# Mutating a nanobody against a Sphingobium virion structural protein

The target, a virion structural protein from Sphingobium: MSFGAIINHPDGSRQFDTDHPALCLRGKGTLNQANSYQETPPGMGGYYLYAKFSYTGIAPMIAIRPNSCNAGMVKMNRTGNTFEYIFRLFRFSAGWSVQYWVFDLPTAPTSLVGTGDALVFWNDAGQVTFDSRFPPMKMVSSILPGKTYAVVPGTGAAYRETVETDVDSLGNPIVIWRTEDGGFERDGETIAPRLYDTFDHYYSPNDIVFTPSFFYVDVTNV

The starting nanobody: QVQLVESGGGLVQAGGSLKVSCAASGRTFSKYTMAWFRQAPGKEREFVSGIDRHGYTYYADSVKGRFTISRDNTKNTVSLQMDSLKPEDTAVYYCAATTNSTGRYDDPGEYDYWGQGTQVTVSS

Predicted complex (target, then binder):
């Protein structure tokens, strides 16, 4: 015989149950110029701006909120239980930042201090499945006024290869081949991938579009 | 090769509105990232607003919500609608252009072409 409890939010959506652990806040921080570095990727010209952070845990999900920048998660490295998340800055101001939140299983280690009185649930194996002292990950299907949002991004920059034709100053036809790529950019509370021209080149690419999947989370007062 | 000419500057009372425009000459206007910078006496030139070739807009925090940048590729113009003007907005406003659409958008060094500027004065 097994037993459990189901607790829903007032709107009827599932908050948690005792058999299925809910992801909760286990880390957070901010990437900015002080966390950044320049690097030339293999086979690329020039230097690009990157920023990264590491997190040790179990099954983390990363939410981001870009500020005055376009940033994409271009790589994740895992060594044991340590996850390194690497972001490229495609377009940015001097005062750029990326806020981030790490949601993980309630048993994942954290240096964060829980708040309030504890209500803690366990499964039949004795593992914590809910801890009221740490905010849960609140996935949403739409954004509302007065709330603060982030996105959980898929790995990879958005990109597109296109061809344009133009004429030179003498009226002769010319062909311009473009690679466009980009990450996530925020306008108000709308966070979405946006593309920028990164290269003009000579070869004839196919028209290819890639956009990473993502979803919104409510990070108000988190 | 593009030449930029600003217009529409003038004197306006605090709380008022003003529209400055930048006319571009030369081919390929539609491929430029366009920006407005401003410079008050004794201060460094500072970024105000930008718009790339895809229509994505960027604003300095000090003007966000009050200023609106737009472009018209058929007329080769970029405009800045300035509402709720403050005395602190008093400056010479410069139009700037670059073909670079990535990197640091608020750095004057990223822009290749500049207009001569138009004076905007906001009286208290």
């Amino acid at each position: 015989m097994s037993f459990g409890a189901i607790i829903n939010h007032p709107d009827g959506s599932r908050q948690f149950d005792t058999d299925h652990p809910a992801l909760c806040l286990r880390g957070k921080g901010t990437l900015n110029q002080a966390n950044s570095y320049q690097e030339t990727p293999p086979g690329m010209g020039g230097y690009y701006l990157y920023a990264k952070f590491s997190y040790t845990g179990i099954a983390p999900m990363i939410a981001i909120r870009p500020n005055s920048c376009n940033a994409g998660m271009v790589k994740m490295n895992r060594t044991g239980n340590t996850f390194e998340y690497i972001f490229r800055l495609f377009r940015f101001s001097a005062g750029w930042s990326v806020q981030y939140w790490v949601f993980d299983l309630p048993t994942a280690p954290t240096s964060l201090v829980g708040t309030g009185d504890a209500l803690v649930f366990w499964n039949d194996a004795g593992q914590v499945t809910f801890d009221s002292r740490f905010p849960p990950m609140k996935m949403v299907s739409s954004i509302l006024p007065g709330k603060t949002y982030a996105v959980v991004p898929g790995t990879g920059a958005a990109y597109r290869e296109t061809v344009e034709t133009d004429v030179d100053s003498l009226g002769n036809p010319i062909v311009i081949w473009r690679t466009e790529d980009g990450g996530f950019e925020r306008d108000g509370e709308t966070i979405a991938p946006r593309l920028y021209d990164t290269f003009d080149h000579y070869y004839s690419p196919n028209d290819i579009v890639f956009t990473p999947s993502f979803f919104y989370v409510d990070v108000t007062n988190v | 090769q593009v030449q930029l000419v600003e217009s529409g500057g003038g004197l306006v009372q605090a709380g008022g509105s003003l529209k400055v425009s930048c006319a571009a000459s030369g081919r390929t206007f539609s491929k430029y990232t366009m920006a407005w910078f401003r410079q008050a006496p004794g201060k460094e030139r500072e970024f105000v607003s930008g718009i790339d070739r895809h229509g994505y807009t960027y604003y300095a925090d000090s003007v966000k919500g009050r200023f609106t940048i737009s472009r018209d590729n058929t007329k080769n113009t970029v405009s800045l609608q300035m509402d709720s003007l403050k005395p602190e907005d008093t400056a010479v406003y410069y139009c700037a252009a670059t073909t670079n659409s990535t990197g640091r958008y608020d750095d004057p060094g990223e822009y290749d072409y500049w207009g001569q500027g138009t004076q905007v004065t906001v009286s208290s």

The site consists mostly of target strands. One stretch, Phe90 to Ala94, runs into a loop and meets the nanobody's third binding loop, CDR3. Another, around Arg194, Tyr196 and Asp197, meets CDR2, while CDR1 reaches target Glu164, Asp166 and Val167.

Every structure and binding outcome here is computed rather than measured. Residues are numbered sequentially along each chain, not by an antibody scheme. Mutations are always in the nanobody, and each mutant is made from and compared with the incumbent, the best design so far.

## Arg27 to His, Tyr56 to Trp, Asn100 to Asp

Arg27 in CDR1 rests on target Val167, Tyr56 in CDR2 lies against target Arg194 and Tyr196, and Asn100 in CDR3 grazes target Arg91. What these mutations produce is weaker predicted binding, so the starting design stays.

The mutant has no reliable placement on the target, leaving no contacts to explain the loss.

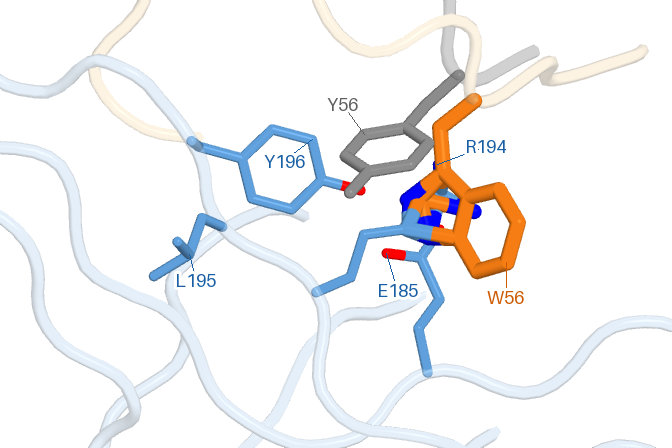
Tyr56 to Trp, with the old side chain gray, the new one orange, and target residues including Arg194 and Tyr196 blue. Only one of the repeated predictions is pictured each time, with dashes for its possible hydrogen bonds; the text follows the consensus of the predictions, so the two can differ.

## Ser101 to Tyr, Gly103 to Gln

In CDR3, Ser101 hydrogen-bonds to target Arg91 and the Asp197 backbone, while Gly103 pairs backbone to backbone with target Phe90 and Phe92. Following these mutations, the nanobody is predicted to bind more strongly, and it becomes the incumbent.

Tyr101 bonds to the backbone of target Phe90 and rests on target Thr198. Gln103 keeps the Phe92 pairing, bonds to the backbone of target Tyr47, and lies against target Tyr48 and Phe92. Between them, Thr102 gains a bond to target Arg91. The larger side chains probably add enough contact to outweigh some packing lost elsewhere, though neither can be credited alone.

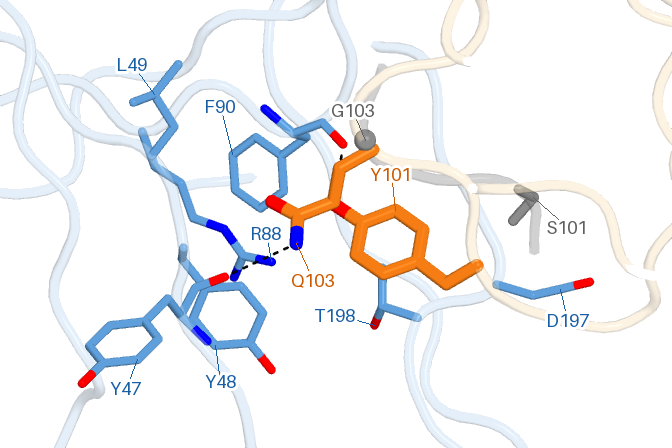
Ser101 to Tyr and Gly103 to Gln, with target Tyr47, Tyr48, Phe90 and Thr198.

## Tyr58 to Asn, Asp106 to His

Tyr58 in CDR2 packs against and hydrogen-bonds to target Arg91 and Tyr196. Asp106 in CDR3 touches target Ser93 and bonds to the Ala94 backbone. In this mutant, interaction with the target is predicted to be strongly disfavoured, and the incumbent stays.

No dependable complex emerges. Asn may be too short to replace the tyrosine, and His may fit the target loop poorly.

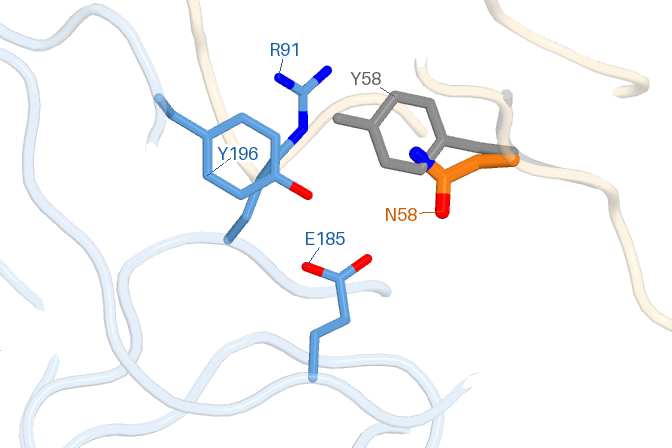
Tyr58 to Asn, laid onto the incumbent's pose, with target Arg91, Glu185 and Tyr196.

## Arg104 to Lys, Asp106 to Phe

Arg104 in CDR3 lies across target Phe92 and Ala94, beside the loop that Asp106 holds. This pair produces much weaker predicted binding and is dropped.

The binding geometry is uncertain. Lys preserves a charge, whereas Phe removes a hydrogen-bonding side chain, making position 106 the likelier cause.

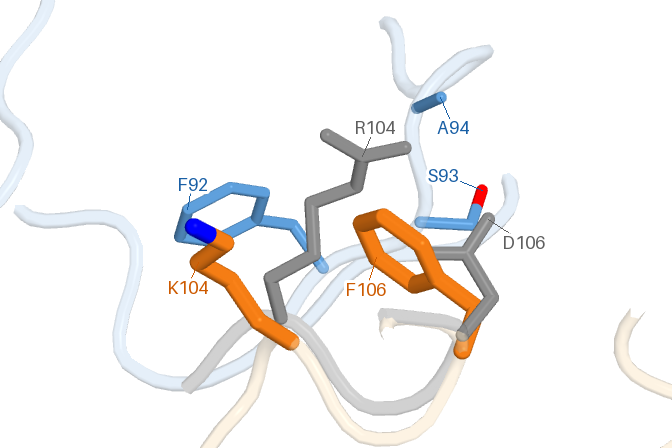
Arg104 to Lys and Asp106 to Phe, laid onto the incumbent's pose, with target Phe92, Ser93 and Ala94.

## Arg27 to Lys, Asp106 to Asn

Arg27 now only brushes target Val167, Asp168 and Ser169, while Asp106 engages target Ser93 and Ala94. Following these mutations, the nanobody is expected to bind far more weakly, so the incumbent stands.

The mutant cannot be placed with confidence. Since Arg27 touches so little, suspicion falls on Asn106, which has aspartate's size but lacks its charge and accepts hydrogen bonds less strongly.

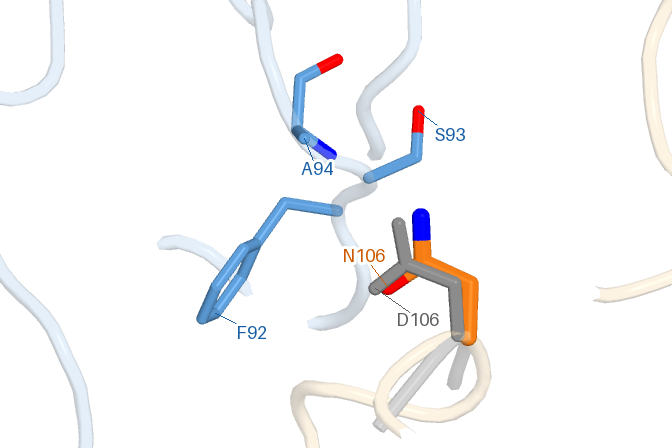
Asp106 to Asn, with target Phe92, Ser93 and Ala94.

## Asp52 to Trp, Arg53 to Lys, Gln103 to Phe

In CDR2, Asp52 grazes target Tyr196, and Arg53 forms salt bridges with target Glu164 and Asp197. Gln103 contacts target Tyr47, Tyr48 and Phe92. Under these changes, the modelled interaction is heavily disfavoured, and none is kept.

With no trustworthy structure, the cause is open: Trp may crowd the interface, and Phe cannot make glutamine's side-chain hydrogen bond.

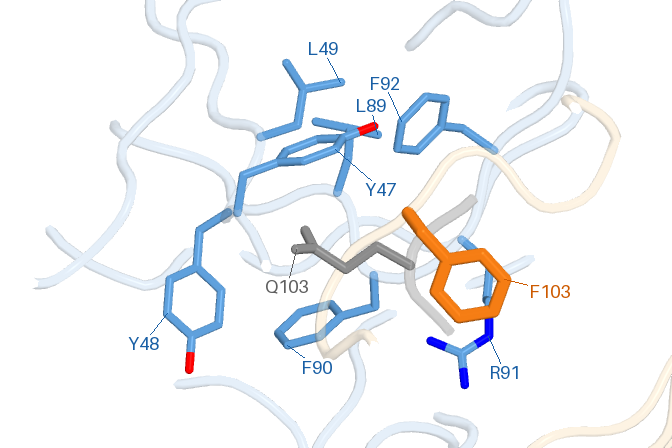
Gln103 to Phe, with target Tyr47, Tyr48 and Phe92.

## Arg27 to Lys, Arg53 to Asn, Thr102 to Val

Arg27 skims the target near Val167. Arg53 makes its two salt bridges and also lies against positively charged target Arg178. Thr102 bonds to target Arg91 through both backbone and side chain. What these mutations produce is tighter predicted binding, and all three enter the incumbent.

Lys27 has no steady contact, Asn53 hydrogen-bonds to target Asp197, and Val102 keeps the backbone bond. Nanobody Asp52 gains a salt bridge with target Arg91, although Lys31 now sits near target Arg178. The new bridge and relief of repulsion at position 53 may outweigh the bridges lost, but the contributions cannot be separated.

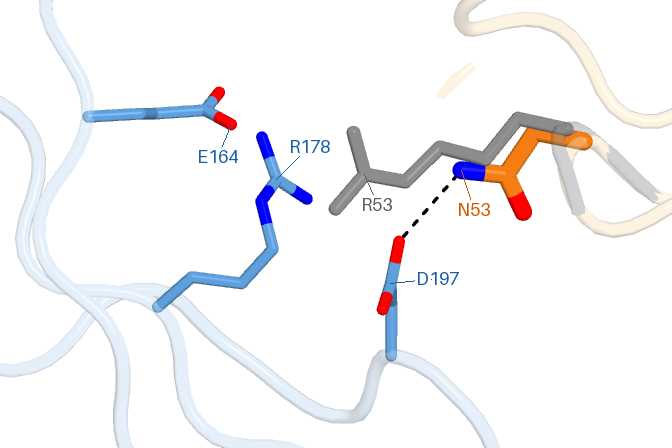
Arg53 to Asn, with target Glu164, Arg178 and Asp197.

## His54 to Lys

His54 in CDR2 hydrogen-bonds to target Asp197. Following this mutation, the nanobody is predicted to bind more strongly, and Lys54 is carried forward.

Lys54 forms salt bridges with target Glu180 and Asp197. A flexible, positive side chain between two acids probably explains the gain, despite nearby target Arg160 and the loss of Tyr58's packing against target Tyr196.

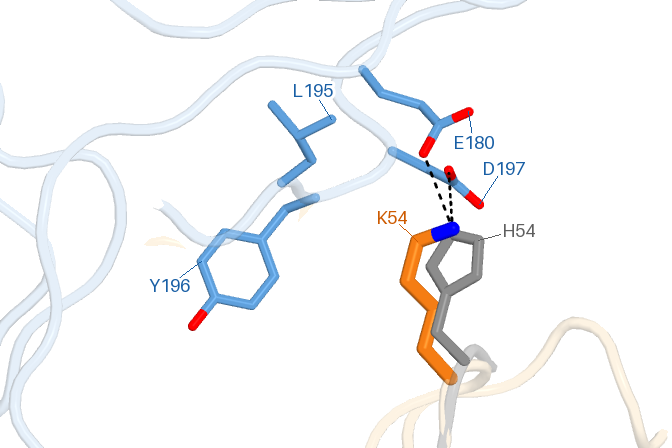
His54 to Lys, with target Glu180 and Asp197.

## Tyr105 to Met, Asp106 to Glu

Tyr105 in CDR3 covers target Arg91, Phe92 and Ser93 and pairs with the Phe92 backbone. Asp106 sits against target Ser93 and Ala94. In this mutant, interaction is expected to be sharply disfavoured, and the incumbent remains.

No convincing bound arrangement appears. Met lacks the flat ring, and Glu may carry its charge too far out.

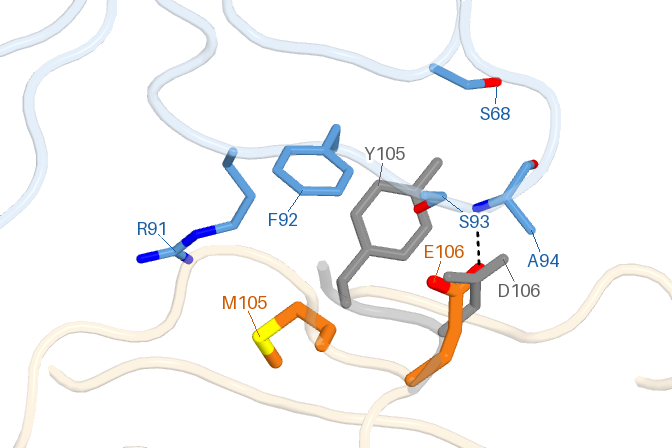
Tyr105 to Met and Asp106 to Glu, with target Arg91 through Ala94.

## Tyr56 to Glu, Arg104 to Thr, Tyr105 to Glu

Tyr56 rests on target Arg194, while Arg104 and Tyr105 together cover target Arg91 through Ala94. These mutations produce far weaker computed binding and are discarded.

The mutant's position is unresolved. Replacing three large side chains with smaller polar ones plausibly removes too much packing surface.

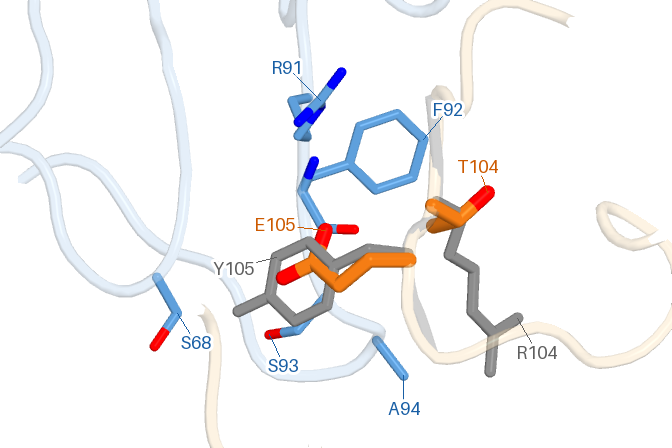
Arg104 to Thr and Tyr105 to Glu, laid onto the incumbent's pose, with target Arg91 through Ala94.

## Asp52 to Glu, Tyr58 to Gln, Asp106 to His

Asp52 bridges to target Arg91, Tyr58 bonds to target Arg91 and Tyr196, and Asp106 bonds to target Ala94. Following these mutations, the nanobody is predicted to bind much more weakly, leaving the incumbent in place.

There is no reliable complex to inspect. Disturbing two partners of target Arg91 could be responsible, as could losing Asp106.

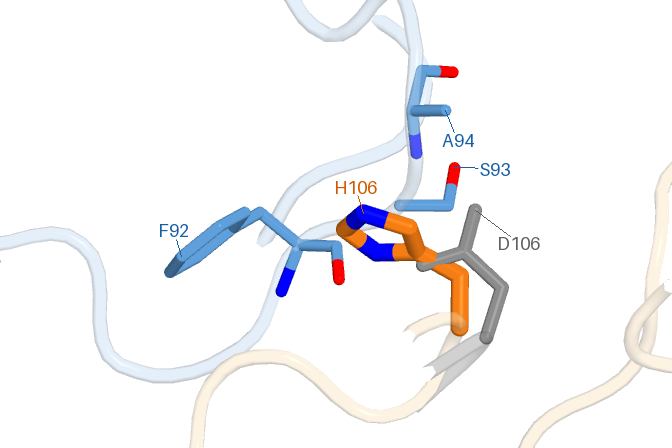
Asp106 to His, with target Phe92, Ser93 and Ala94.

## Val102 to Asn, Arg104 to Ile, Tyr105 to Thr

The Val102 backbone bonds to target Arg91, and Arg104 and Tyr105 both lie against target Phe92 and its neighbours. Under these changes, the predicted interaction is strongly disfavoured, and the mutant is set aside.

Its placement is uncertain. Ile and Thr branch close to the backbone and may lack the reach of the residues they replace.

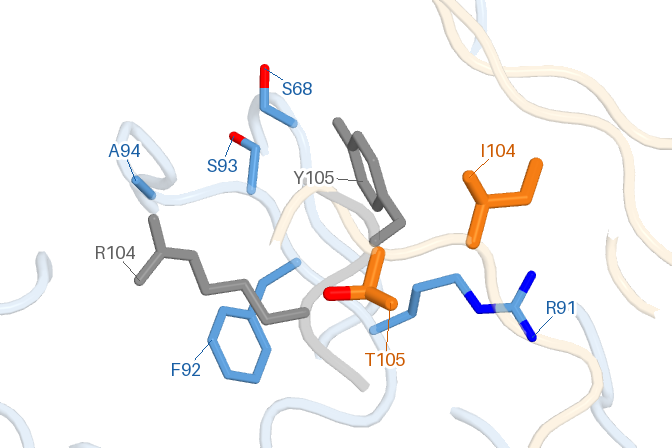
Arg104 to Ile and Tyr105 to Thr, laid onto the incumbent's pose, with target Arg91 through Ala94.

## Thr33 to Val

Thr33 in CDR1 makes no consistent contact with the target. What this mutation produces is essentially unaltered predicted binding, so the incumbent keeps Thr.

Val33 makes no consistent contact either, which is probably why swapping a hydroxyl for a methyl matters little.

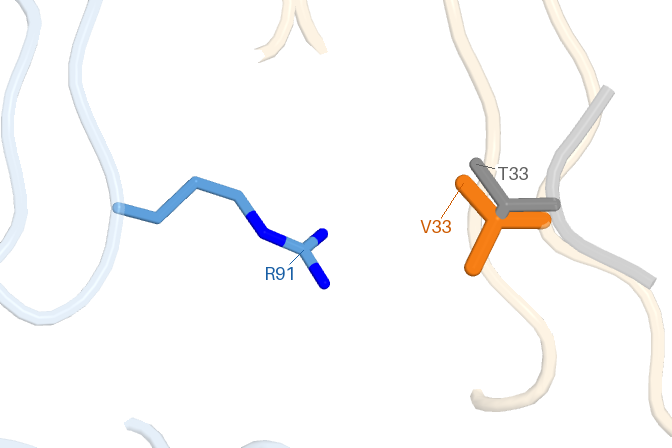
Thr33 to Val, with target Arg91.

## Tyr56 to Thr

Tyr56 packs against target Arg194. Following this mutation, the nanobody is expected to bind far more weakly, and Tyr is retained.

No dependable complex forms in the prediction, and here a single change is responsible. An aromatic ring offers arginine a broad face that Thr presumably cannot supply. The earlier Trp mutant also lost ground, though with other mutations present, so another ring is not necessarily a substitute.

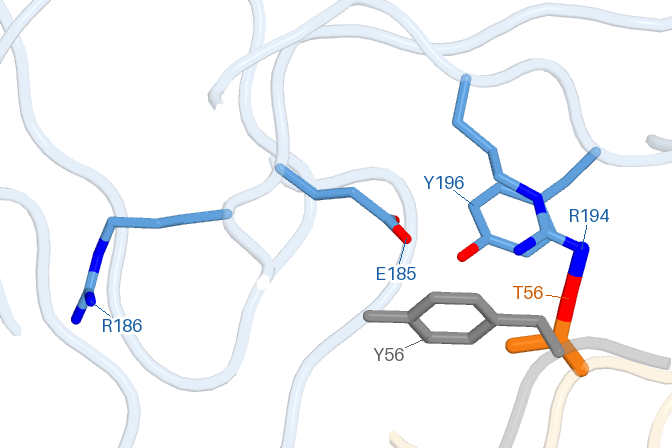
Tyr56 to Thr, with target Glu185, Arg186, Arg194 and Tyr196.

## Tyr56 to Lys, Gln103 to Ser, Asp106 to Ser

Tyr56 meets target Arg194, Gln103 reaches target Tyr47, Tyr48 and Phe92, and Asp106 holds target Ser93 and Ala94. In this mutant, the computed interaction is greatly disfavoured, and the incumbent stays.

Its contacts cannot be established. Lys might repel target Arg194, and both serines may fall short of their partners.

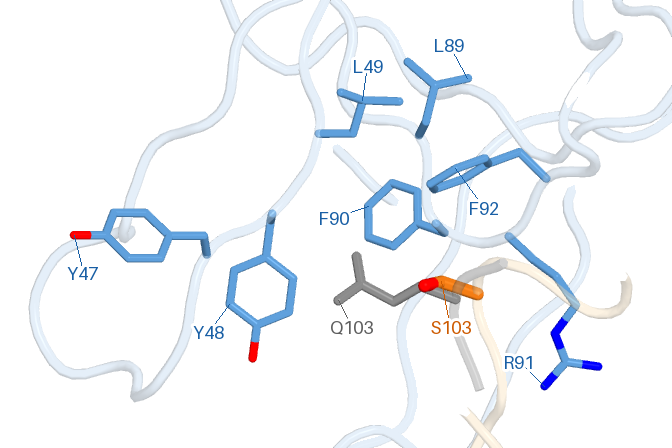
Gln103 to Ser, laid onto the incumbent's pose, with target Tyr47, Tyr48 and Phe92.

## Asn53 to Ser, Lys54 to Tyr, Arg104 to Gly

Asn53 bonds to target Asp197, Lys54 bridges target Glu180 and Asp197, and Arg104 rests on target Phe92 and Ala94. These mutations produce much weaker predicted binding and are not kept.

No secure placement emerges. Tyr cannot form the salt bridges and Gly has no side chain to pack, so either could contribute.

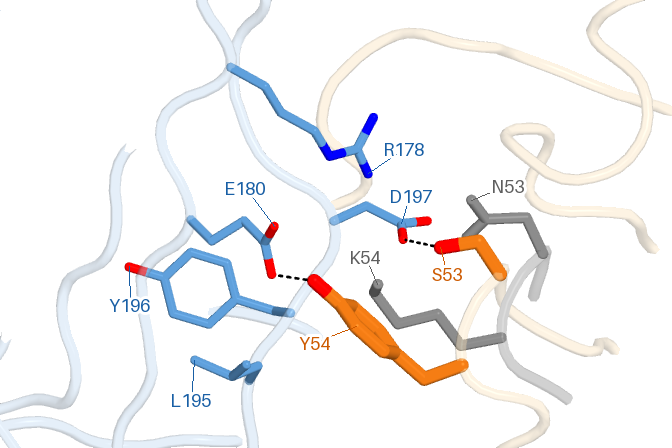
Asn53 to Ser and Lys54 to Tyr, with target Arg178, Glu180 and Asp197.

## Tyr105 to Asn, Asp106 to Glu

Tyr105 spans target Arg91 through Ser93, and Asp106 contacts target Ser93 and Ala94. Following these mutations, the nanobody is predicted to bind far more weakly, and the incumbent stands.

Asn105 still touches target Arg91, keeps the Phe92 backbone pairing and adds a bond to Ser93, but no longer packs against Phe92 or Ser93. Glu106 touches only target Ser93, and Arg104 also loses target Ala94. A looser hold on this loop is the likely cause.

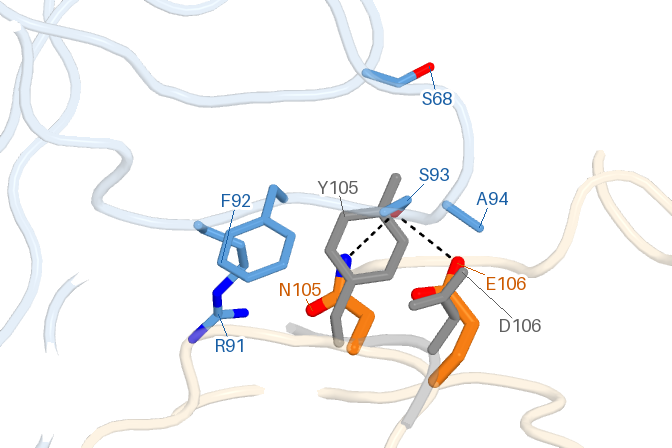
Tyr105 to Asn and Asp106 to Glu, with target Ser68 and Arg91 through Ala94.

## The resulting nanobody

The best design overall: QVQLVESGGGLVQAGGSLKVSCAASGKTFSKYTMAWFRQAPGKEREFVSGIDNKGYTYYADSVKGRFTISRDNTKNTVSLQMDSLKPEDTAVYYCAATTNYVQRYDDPGEYDYWGQGTQVTVSS

It carries Arg27 to Lys, Arg53 to Asn, His54 to Lys, Ser101 to Tyr, Thr102 to Val and Gly103 to Gln. Its predicted binding is far better than the starting design's, with moderate confidence in the modelled interface.

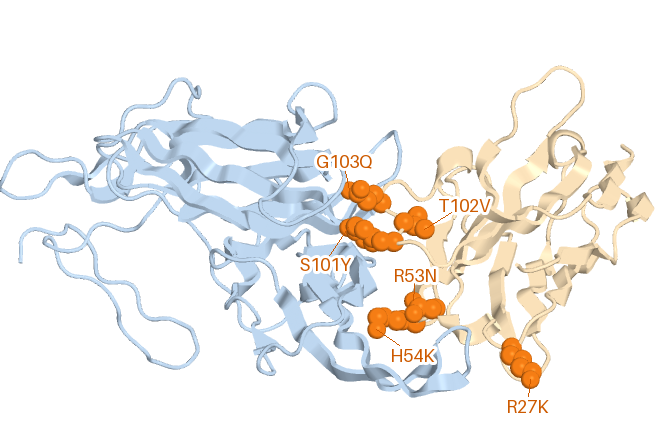
The whole final complex, with the target pale blue, the nanobody pale orange and the mutated side chains as orange spheres.

## What this target wants from a binder

The predictions favour a CDR3 that hydrogen-bonds along target Phe90 to Ala94 and covers it with large side chains. Tyr101 and Gln103, favoured as a pair, extend that contact to target Tyr47, Tyr48 and Thr198. Arg104 and Tyr105 supply packing, and the short, acidic Asp106 bonds to the target loop. Every mutant altering these last three fares much worse, although none changes just one residue.

In CDR2, the predictions favour a positive Lys54 between target Glu180 and Asp197, and the ring of Tyr56 against target Arg194, each supported by a single mutation. With less direct evidence, they favour a neutral, polar Asn53 beside target Asp197, and Asp52 and Tyr58 around target Arg91. Nanobody positions 27 and 33 appear to contribute little.

The changes to avoid, on these predictions, are shrinking the interface tyrosines, replacing Asp106 even with Asn or Glu, and possibly pressing a positive residue at position 53 against target Arg178.